Designing an antibody Fv against BamE

How can a binder grip a loop that displays greasy side chains right beside charged groups and open backbone? Covering the hydrocarbon is favorable, but polar atoms buried along with it need new partners to replace water. This is the problem posed by a site on the outer membrane protein assembly factor BamE from Bacteroidota.

Target sequence: MSYNPNYPFDKEKWLTNKDKRYELSADIIESKMLIGKTKSEIKQLLGDEGNSDNSDYWNYYLGFRSGFAIIDASVLYNEFEDGKAVKIGQRET

Starting Fv: VH: EVKLDETGGGLVQPGRPMKLSCVASGFDFDEYAMNWVRQSPEKGLEWVAQILPESNDYETYYSDSVKGRFTISRDDSKSSVYLQMNNLRVEDMGIYYCTGLRFIEEYWGQGTSVTVSS VL: DVVMTQTPLSLPVSLGDQASISCRSSQSIVNKYGKINLRWYLQKPGQSPKVLIYKVSNRFSGVPDRFSGSGSGTDFTLKISRVEAEDLGVYFCSQYNDDSQTFGGGTKLEIK

All structures and outcomes here are computed, with each verdict resting on the score of a predicted interface and none on an experiment. Binder residues carry H: for the heavy chain or L: for the light chain, and target residues have no prefix. Numbering is sequential along each chain and follows no antibody scheme.

In the starting model, the Fv surrounds the target loop from F64 to A73, while CDR-H2 also reaches S2, Y3, D19, K20 and Y22. Each round edits the baseline, the best design so far, and is judged against it.

Round 1. What follows from H:L52N in CDR-H2 with L:D99E in CDR-L3? Result: The score is essentially unchanged, and neither edit is kept. H:L52 only grazes G67, A69 and I70, whereas asparagine hydrogen-bonds to the G67 backbone and rests against I70. H:P53 loses its own contact with I70, and either acid at L:99 just brushes F68. The added hydrogen bonding brings this pair no evident advantage.

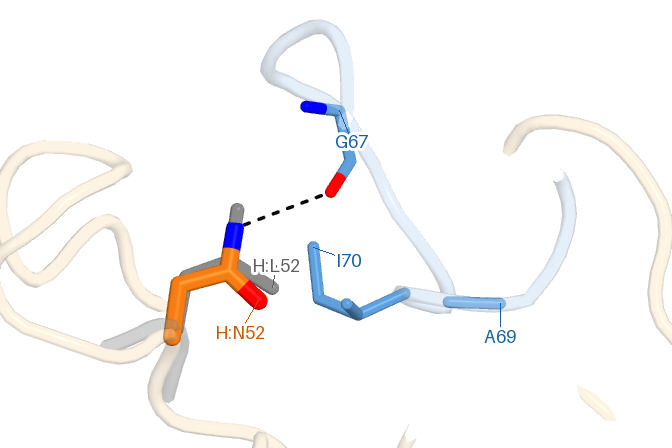
H:L52N beside G67, A69 and I70, with the old side chain gray, the new one orange and target residues blue. Each close-up shows one of several predicted models, with close polar atoms joined by dashes; only those that persist from model to model count as bonds in the text.

Round 2. How does H:Y32R in CDR-H1 fare with H:L52H? Result: The variant underperforms badly in silico and is dropped. Both original residues lie at the edge of I70 with little contact. The edited Fv cannot be placed reliably on the target, so contacts do not explain the loss.

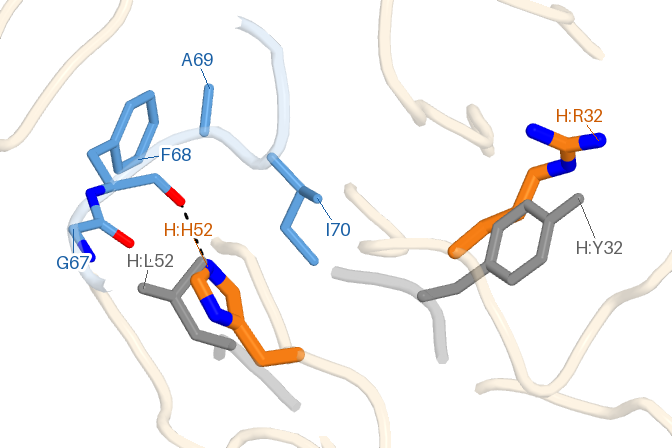
H:L52H and H:Y32R near G67, F68, A69 and I70.

Round 3. What do H:N56Y in CDR-H2 and L:K55T in CDR-L2 do? Result: They are predicted to impair binding severely, and the baseline stands. Tyrosine keeps the hydrogen bond to the F64 backbone and lies against F64 and I70, but gives up the bond to S66. Threonine loses the lysine's salt bridge to D72 and its bond to the T93 backbone. Extra packing seems a poor exchange for these polar links.

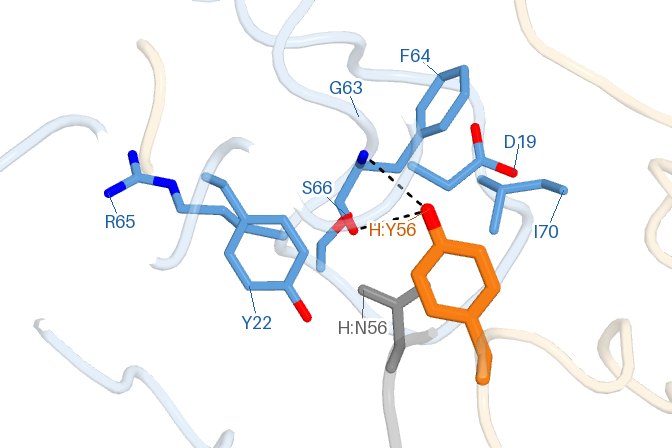
H:N56Y among Y22, F64, S66 and I70.

Round 4. How does H:A33P in CDR-H1 with H:S55G in CDR-H2 compare? Result: It is far inferior by the score and is discarded. In the baseline, H:A33 sits against I70, while H:S55 touches D19 and K20 and bonds to Y22 through its backbone. No dependable model of the new complex emerges. Proline restricts a backbone and glycine loosens it, so either might disturb loop shape.

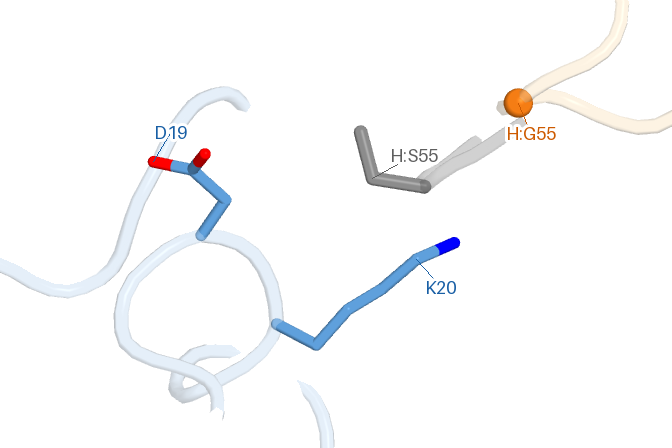
H:S55G beside D19 and K20.

Round 5. What happens with H:R102N in CDR-H3 and L:S100M in CDR-L3? Result: Predicted binding is greatly impaired, so neither is retained. H:R102 hydrogen-bonds to the target's Y61 and leans on F64, while L:S100 skims F68. The variant's placement is uncertain. Asparagine may be too short to replace arginine, or methionine may crowd the space near F68.

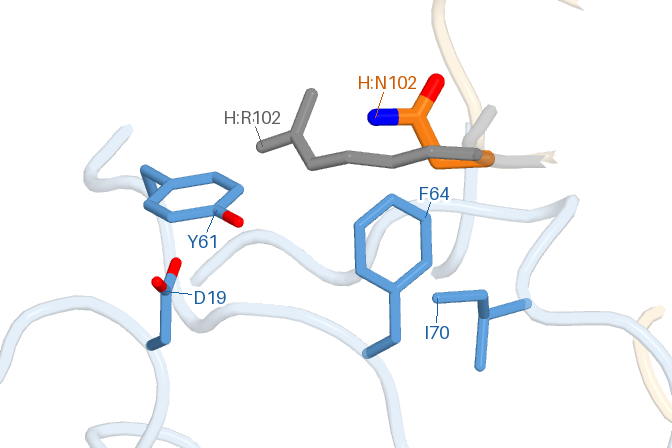
H:R102N laid onto the baseline pose, with the target's D19, Y61, F64 and I70.

Round 6. What is the effect of L:Y33K and L:N37V, both in CDR-L1? Result: The pair underperforms by a wide margin in silico and is set aside. L:Y33 spans R65, D72 and E92, and L:N37 touches I71 and hydrogen-bonds to D72. The new contacts cannot be read with confidence, but lysine lacks the broad ring and a valine side chain cannot hydrogen-bond.

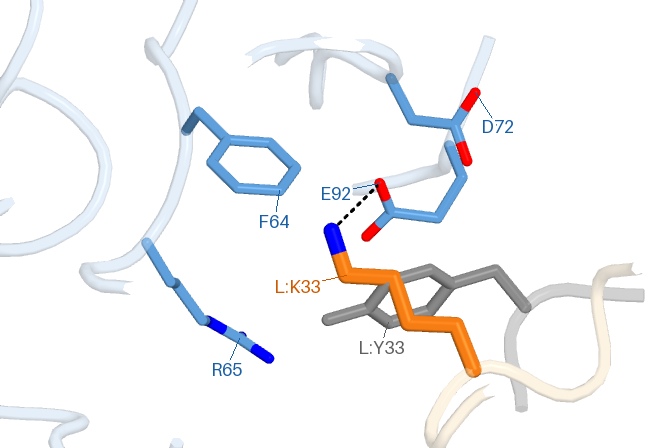
L:Y33K with F64, R65, D72 and E92.

Round 7. Where do H:L101R in CDR-H3 and L:K32A in CDR-L1 leave the design? Result: By the score it is much inferior, and the baseline stays. Leucine covers A69 and I71, while arginine keeps only I71. Alanine gives up a faint contact with S66, and H:N56 also loses its hold on S66. Placing a charge against a nonpolar patch is a plausible cost.

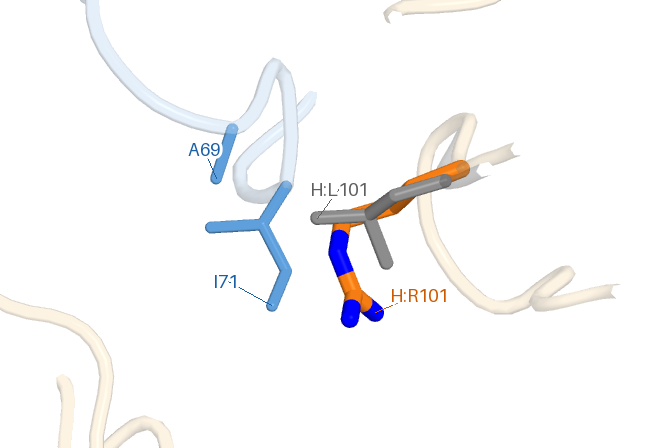
H:L101R next to A69 and I71.

Round 8. What comes of L:S100G and L:Q101E in CDR-L3? Result: A large impairment of binding is predicted, and both are rejected. Each position meets F68 much as before, but H:Y61 and L:K35 lose hydrogen bonds to the target backbone, and H:F103 leaves A73. A carboxylate beside the F68 ring, or a more flexible loop, could be responsible.

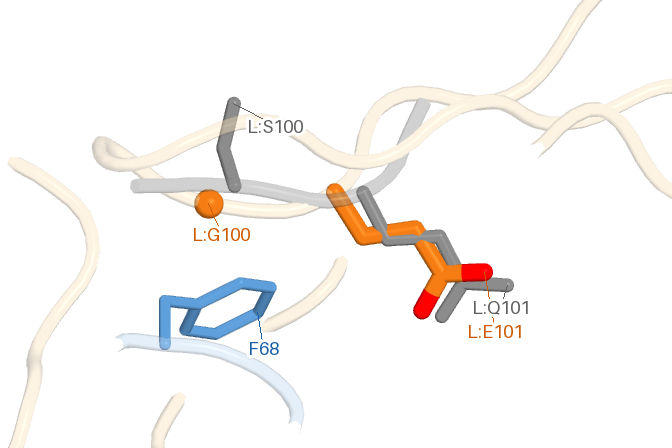
L:Q101E and L:S100G around F68.

Round 9. How do H:Y32M in CDR-H1 and H:D57F in CDR-H2 perform? Result: They underperform heavily in silico and are not kept. H:Y32 has only a glancing contact with I70, and H:D57 rests on Y3. Pairing phenylalanine with Y3 may look attractive, but the prediction yields no trustworthy arrangement, and the cause remains open.

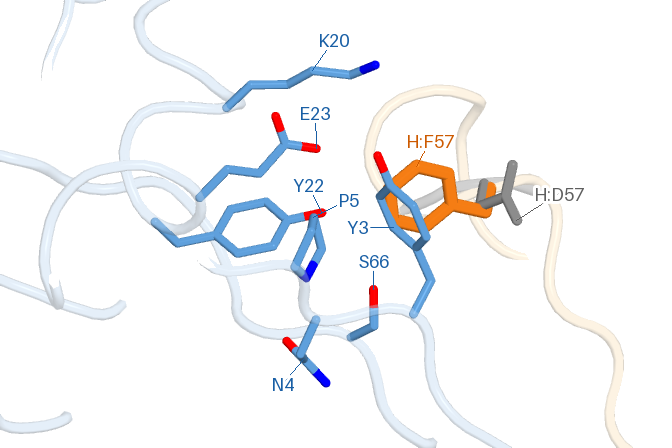
H:D57F laid onto the baseline pose, near Y3, K20, Y22 and S66.

Round 10. What does H:L52N do alongside L:N37H in CDR-L1? Result: The variant outperforms the baseline in silico, and both edits are carried forward. H:N52 again bonds to the G67 backbone and meets I70. Histidine preserves the I71 contact and the hydrogen bond to D72, and adds packing against D72, which L:K35 relinquishes. Since H:L52N brings no gain with its round 1 partner, histidine probably contributes, although it is not tested alone.

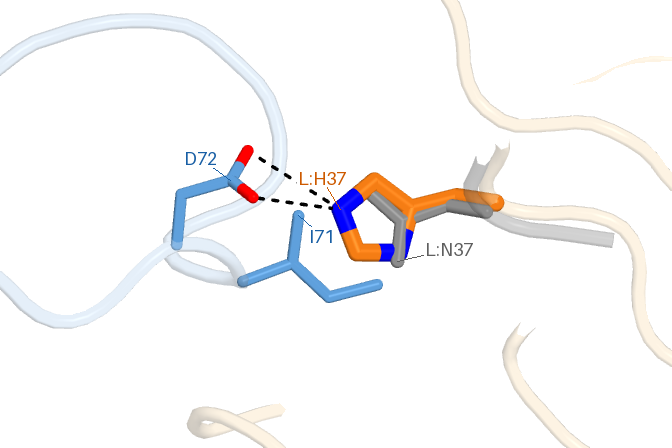
L:N37H beside I71 and D72.

Round 11. What follows from H:N56F with L:D99T? Result: The design is far inferior by the score, and the round 10 baseline remains. There, H:N56 hydrogen-bonds to Y22, S66 and the F64 backbone, while L:D99 hardly reaches F68. The variant has no reliable modelled position, but a phenyl ring could not reproduce an amide's hydrogen bonding.

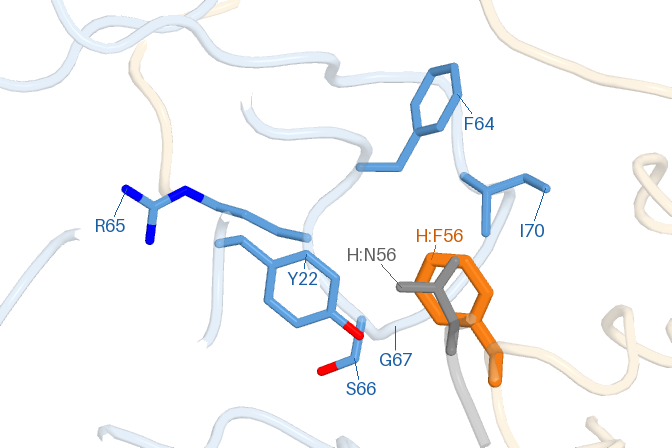
H:N56F among Y22, F64, S66 and I70.

Round 12. How does H:E31F in CDR-H1 fare with L:R39S in CDR-L1? Result: It comes out about level in silico, and neither edit is adopted. Phenylalanine replaces a negative charge near D19 with a packing contact, and H:R102 gains a salt bridge to D19. Serine loses a marginal contact with I71, while H:N52 and H:N56 come off I70. These gains and losses may cancel.

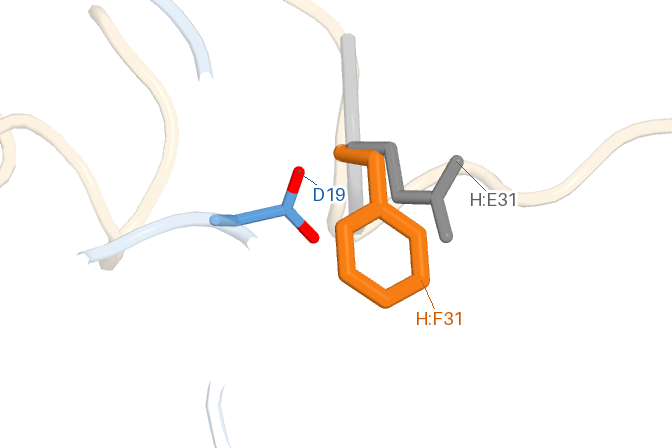
H:E31F next to D19.

Round 13. What happens when L:Y33Q accompanies L:D99E? Result: The pair is predicted to impair binding sharply and is dropped. Of the tyrosine's contacts with R65, D72 and E92, glutamine retains only E92. L:99 still just brushes F68. Because L:D99E is tolerated in round 1, loss of the aromatic ring is the likelier cause.

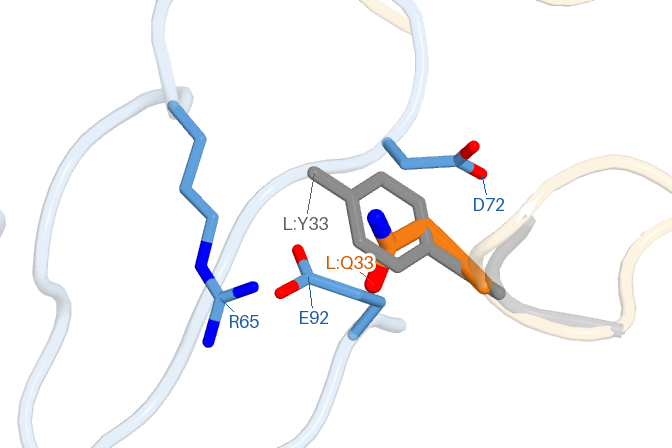
L:Y33Q with R65, D72 and E92.

Round 14. What is the effect of H:N56D with H:L101M? Result: In silico the variant underperforms greatly, leaving the baseline in place. Methionine covers A69 and I71 as leucine does. Aspartate keeps the S66 hydrogen bond and adds one to the G67 backbone, but loses those to Y22 and the F64 backbone. The salt bridge from H:E54 to K20 also disappears. The site may need a neutral amide, which can both donate and accept hydrogen bonds, though a cost from methionine is not excluded.

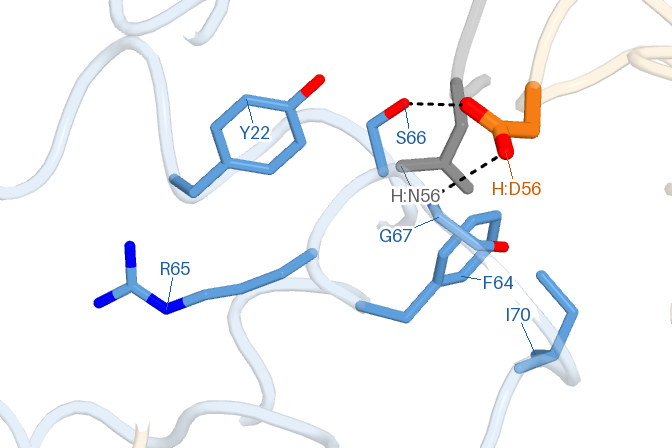
H:N56D among Y22, F64, S66 and G67.

Round 15. How do H:E59L in CDR-H2 and L:N97F in CDR-L3 compare with the baseline? Result: They prove much inferior by the score and are discarded. Glutamate lies against S2 and Y3 and bonds to the Y3 backbone, whereas leucine merely grazes G67. Phenylalanine loses the asparagine's slight contact with F68. Releasing the target's N-terminal segment may account for part of the decline.

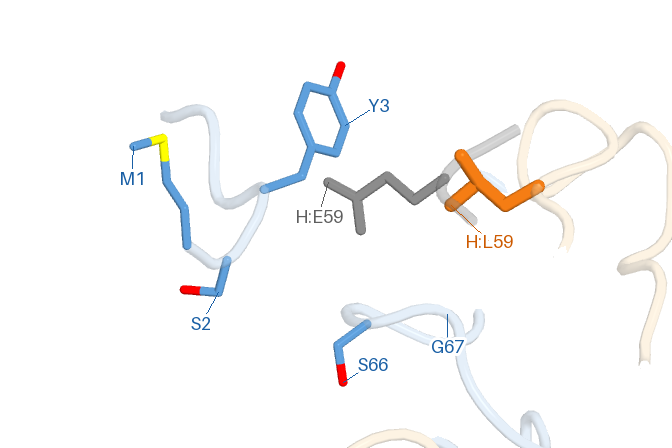
H:E59L near S2, Y3, S66 and G67.

Round 16. What comes of H:N52K with L:R39I? Result: Binding is predicted to be strongly impaired, and neither edit survives. Lysine keeps a bond to the G67 backbone and trades packing against I70 for a bond to its backbone. Isoleucine loses the arginine's light touch on I71. Meanwhile H:A33 leaves I70, and H:Q50 and H:N56 lose their bonds to A69 and S66, respectively. The longer lysine may shift the target loop in its seat.

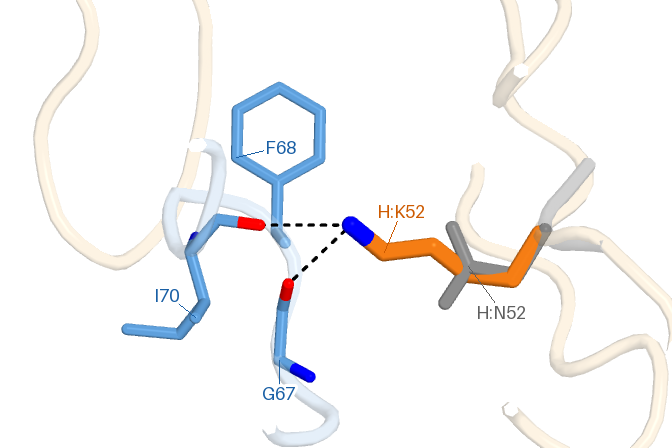
H:N52K beside G67, F68 and I70.

Round 17. Where do H:Q50L in CDR-H2 and H:L101Y leave the design? Result: It underperforms severely in silico, so the baseline holds. Leucine at H:50 touches F68 and A69 but loses the glutamine's bond to the A69 backbone. Tyrosine only skims A69 and I70, where H:L101 fits against A69 and I71. An unpaired backbone group and an oversized ring are both plausible costs.

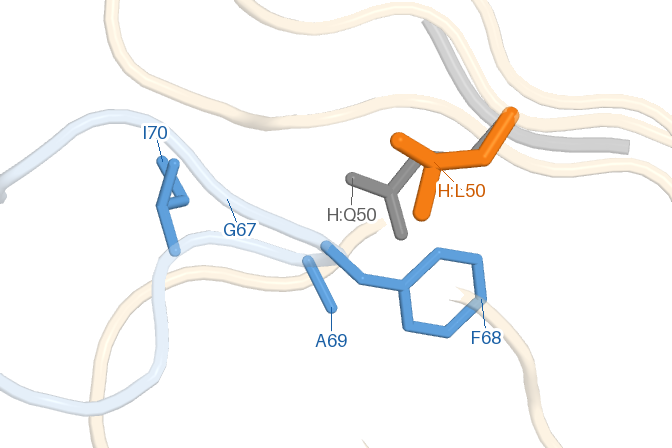
H:Q50L with G67, F68, A69 and I70.

Round 18. What do H:E31L and L:D99E do together? Result: They are predicted to improve binding, and both are kept. Leucine scarcely touches D19 but removes the negative charge beside it. L:E99 remains at the fringe of F68, and L:Q101 loses its packing there. Relief of repulsion is a reasonable inference, yet round 12 removes the same charge without a net gain, so the replacement residue or the partner edit apparently matters too.

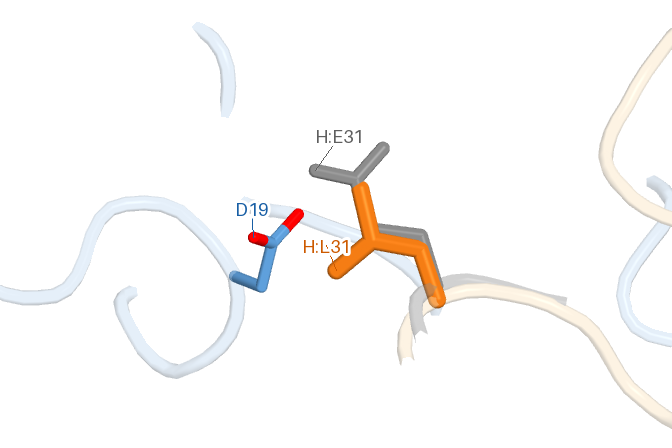
H:E31L next to D19.

The best design is that of round 18, which carries H:E31L, H:L52N, L:N37H and L:D99E. It is far superior to the start by the score, and its interface is predicted with confidence.

Final Fv: VH: EVKLDETGGGLVQPGRPMKLSCVASGFDFDLYAMNWVRQSPEKGLEWVAQINPESNDYETYYSDSVKGRFTISRDDSKSSVYLQMNNLRVEDMGIYYCTGLRFIEEYWGQGTSVTVSS VL: DVVMTQTPLSLPVSLGDQASISCRSSQSIVNKYGKIHLRWYLQKPGQSPKVLIYKVSNRFSGVPDRFSGSGSGTDFTLKISRVEAEDLGVYFCSQYNDESQTFGGGTKLEIK

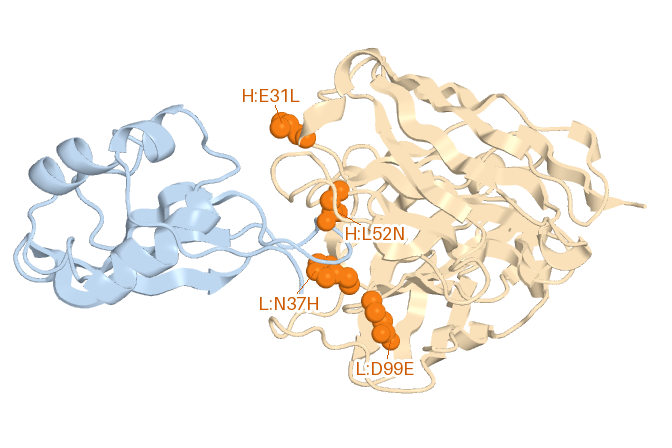
The whole final complex, with the target pale blue, the binder pale orange and side chains that differ from the start as orange spheres.

What does this target want from a binder? The predictions favor fitted, largely nonpolar cover for the middle of the target loop. H:W47, H:Y61 and L:Y96 surround F68, a small H:A33 meets I70, H:L101 covers A69 and I71, and H:F103 lies against F64 and A73. Beside these, they favor neutral amides at H:50, H:52 and H:56 that pair with the loop's backbone, with H:N56 also reaching Y22 and S66.

Around the rim, the favored design has an aromatic ring at L:33 and a histidine at L:37 that both packs against D72 and hydrogen-bonds to it. Glutamate at H:59 holds S2 and Y3, H:E54 pairs with K20, and H:R102 reaches D19 and the target's Y61. An uncharged residue at H:31 avoids facing D19 with another acid.

Because the edits come in pairs, lessons about single positions remain inferences. With that limit, the predictions argue against aromatic or acidic residues at H:56, arginine or tyrosine at H:101, lysine or histidine at H:52, an acid at L:101 and removal of the ring at L:33. They also disfavor trading hydrogen-bonding side chains at H:50, H:59 or L:37 for plain hydrocarbon, however greasy the neighboring target surface looks.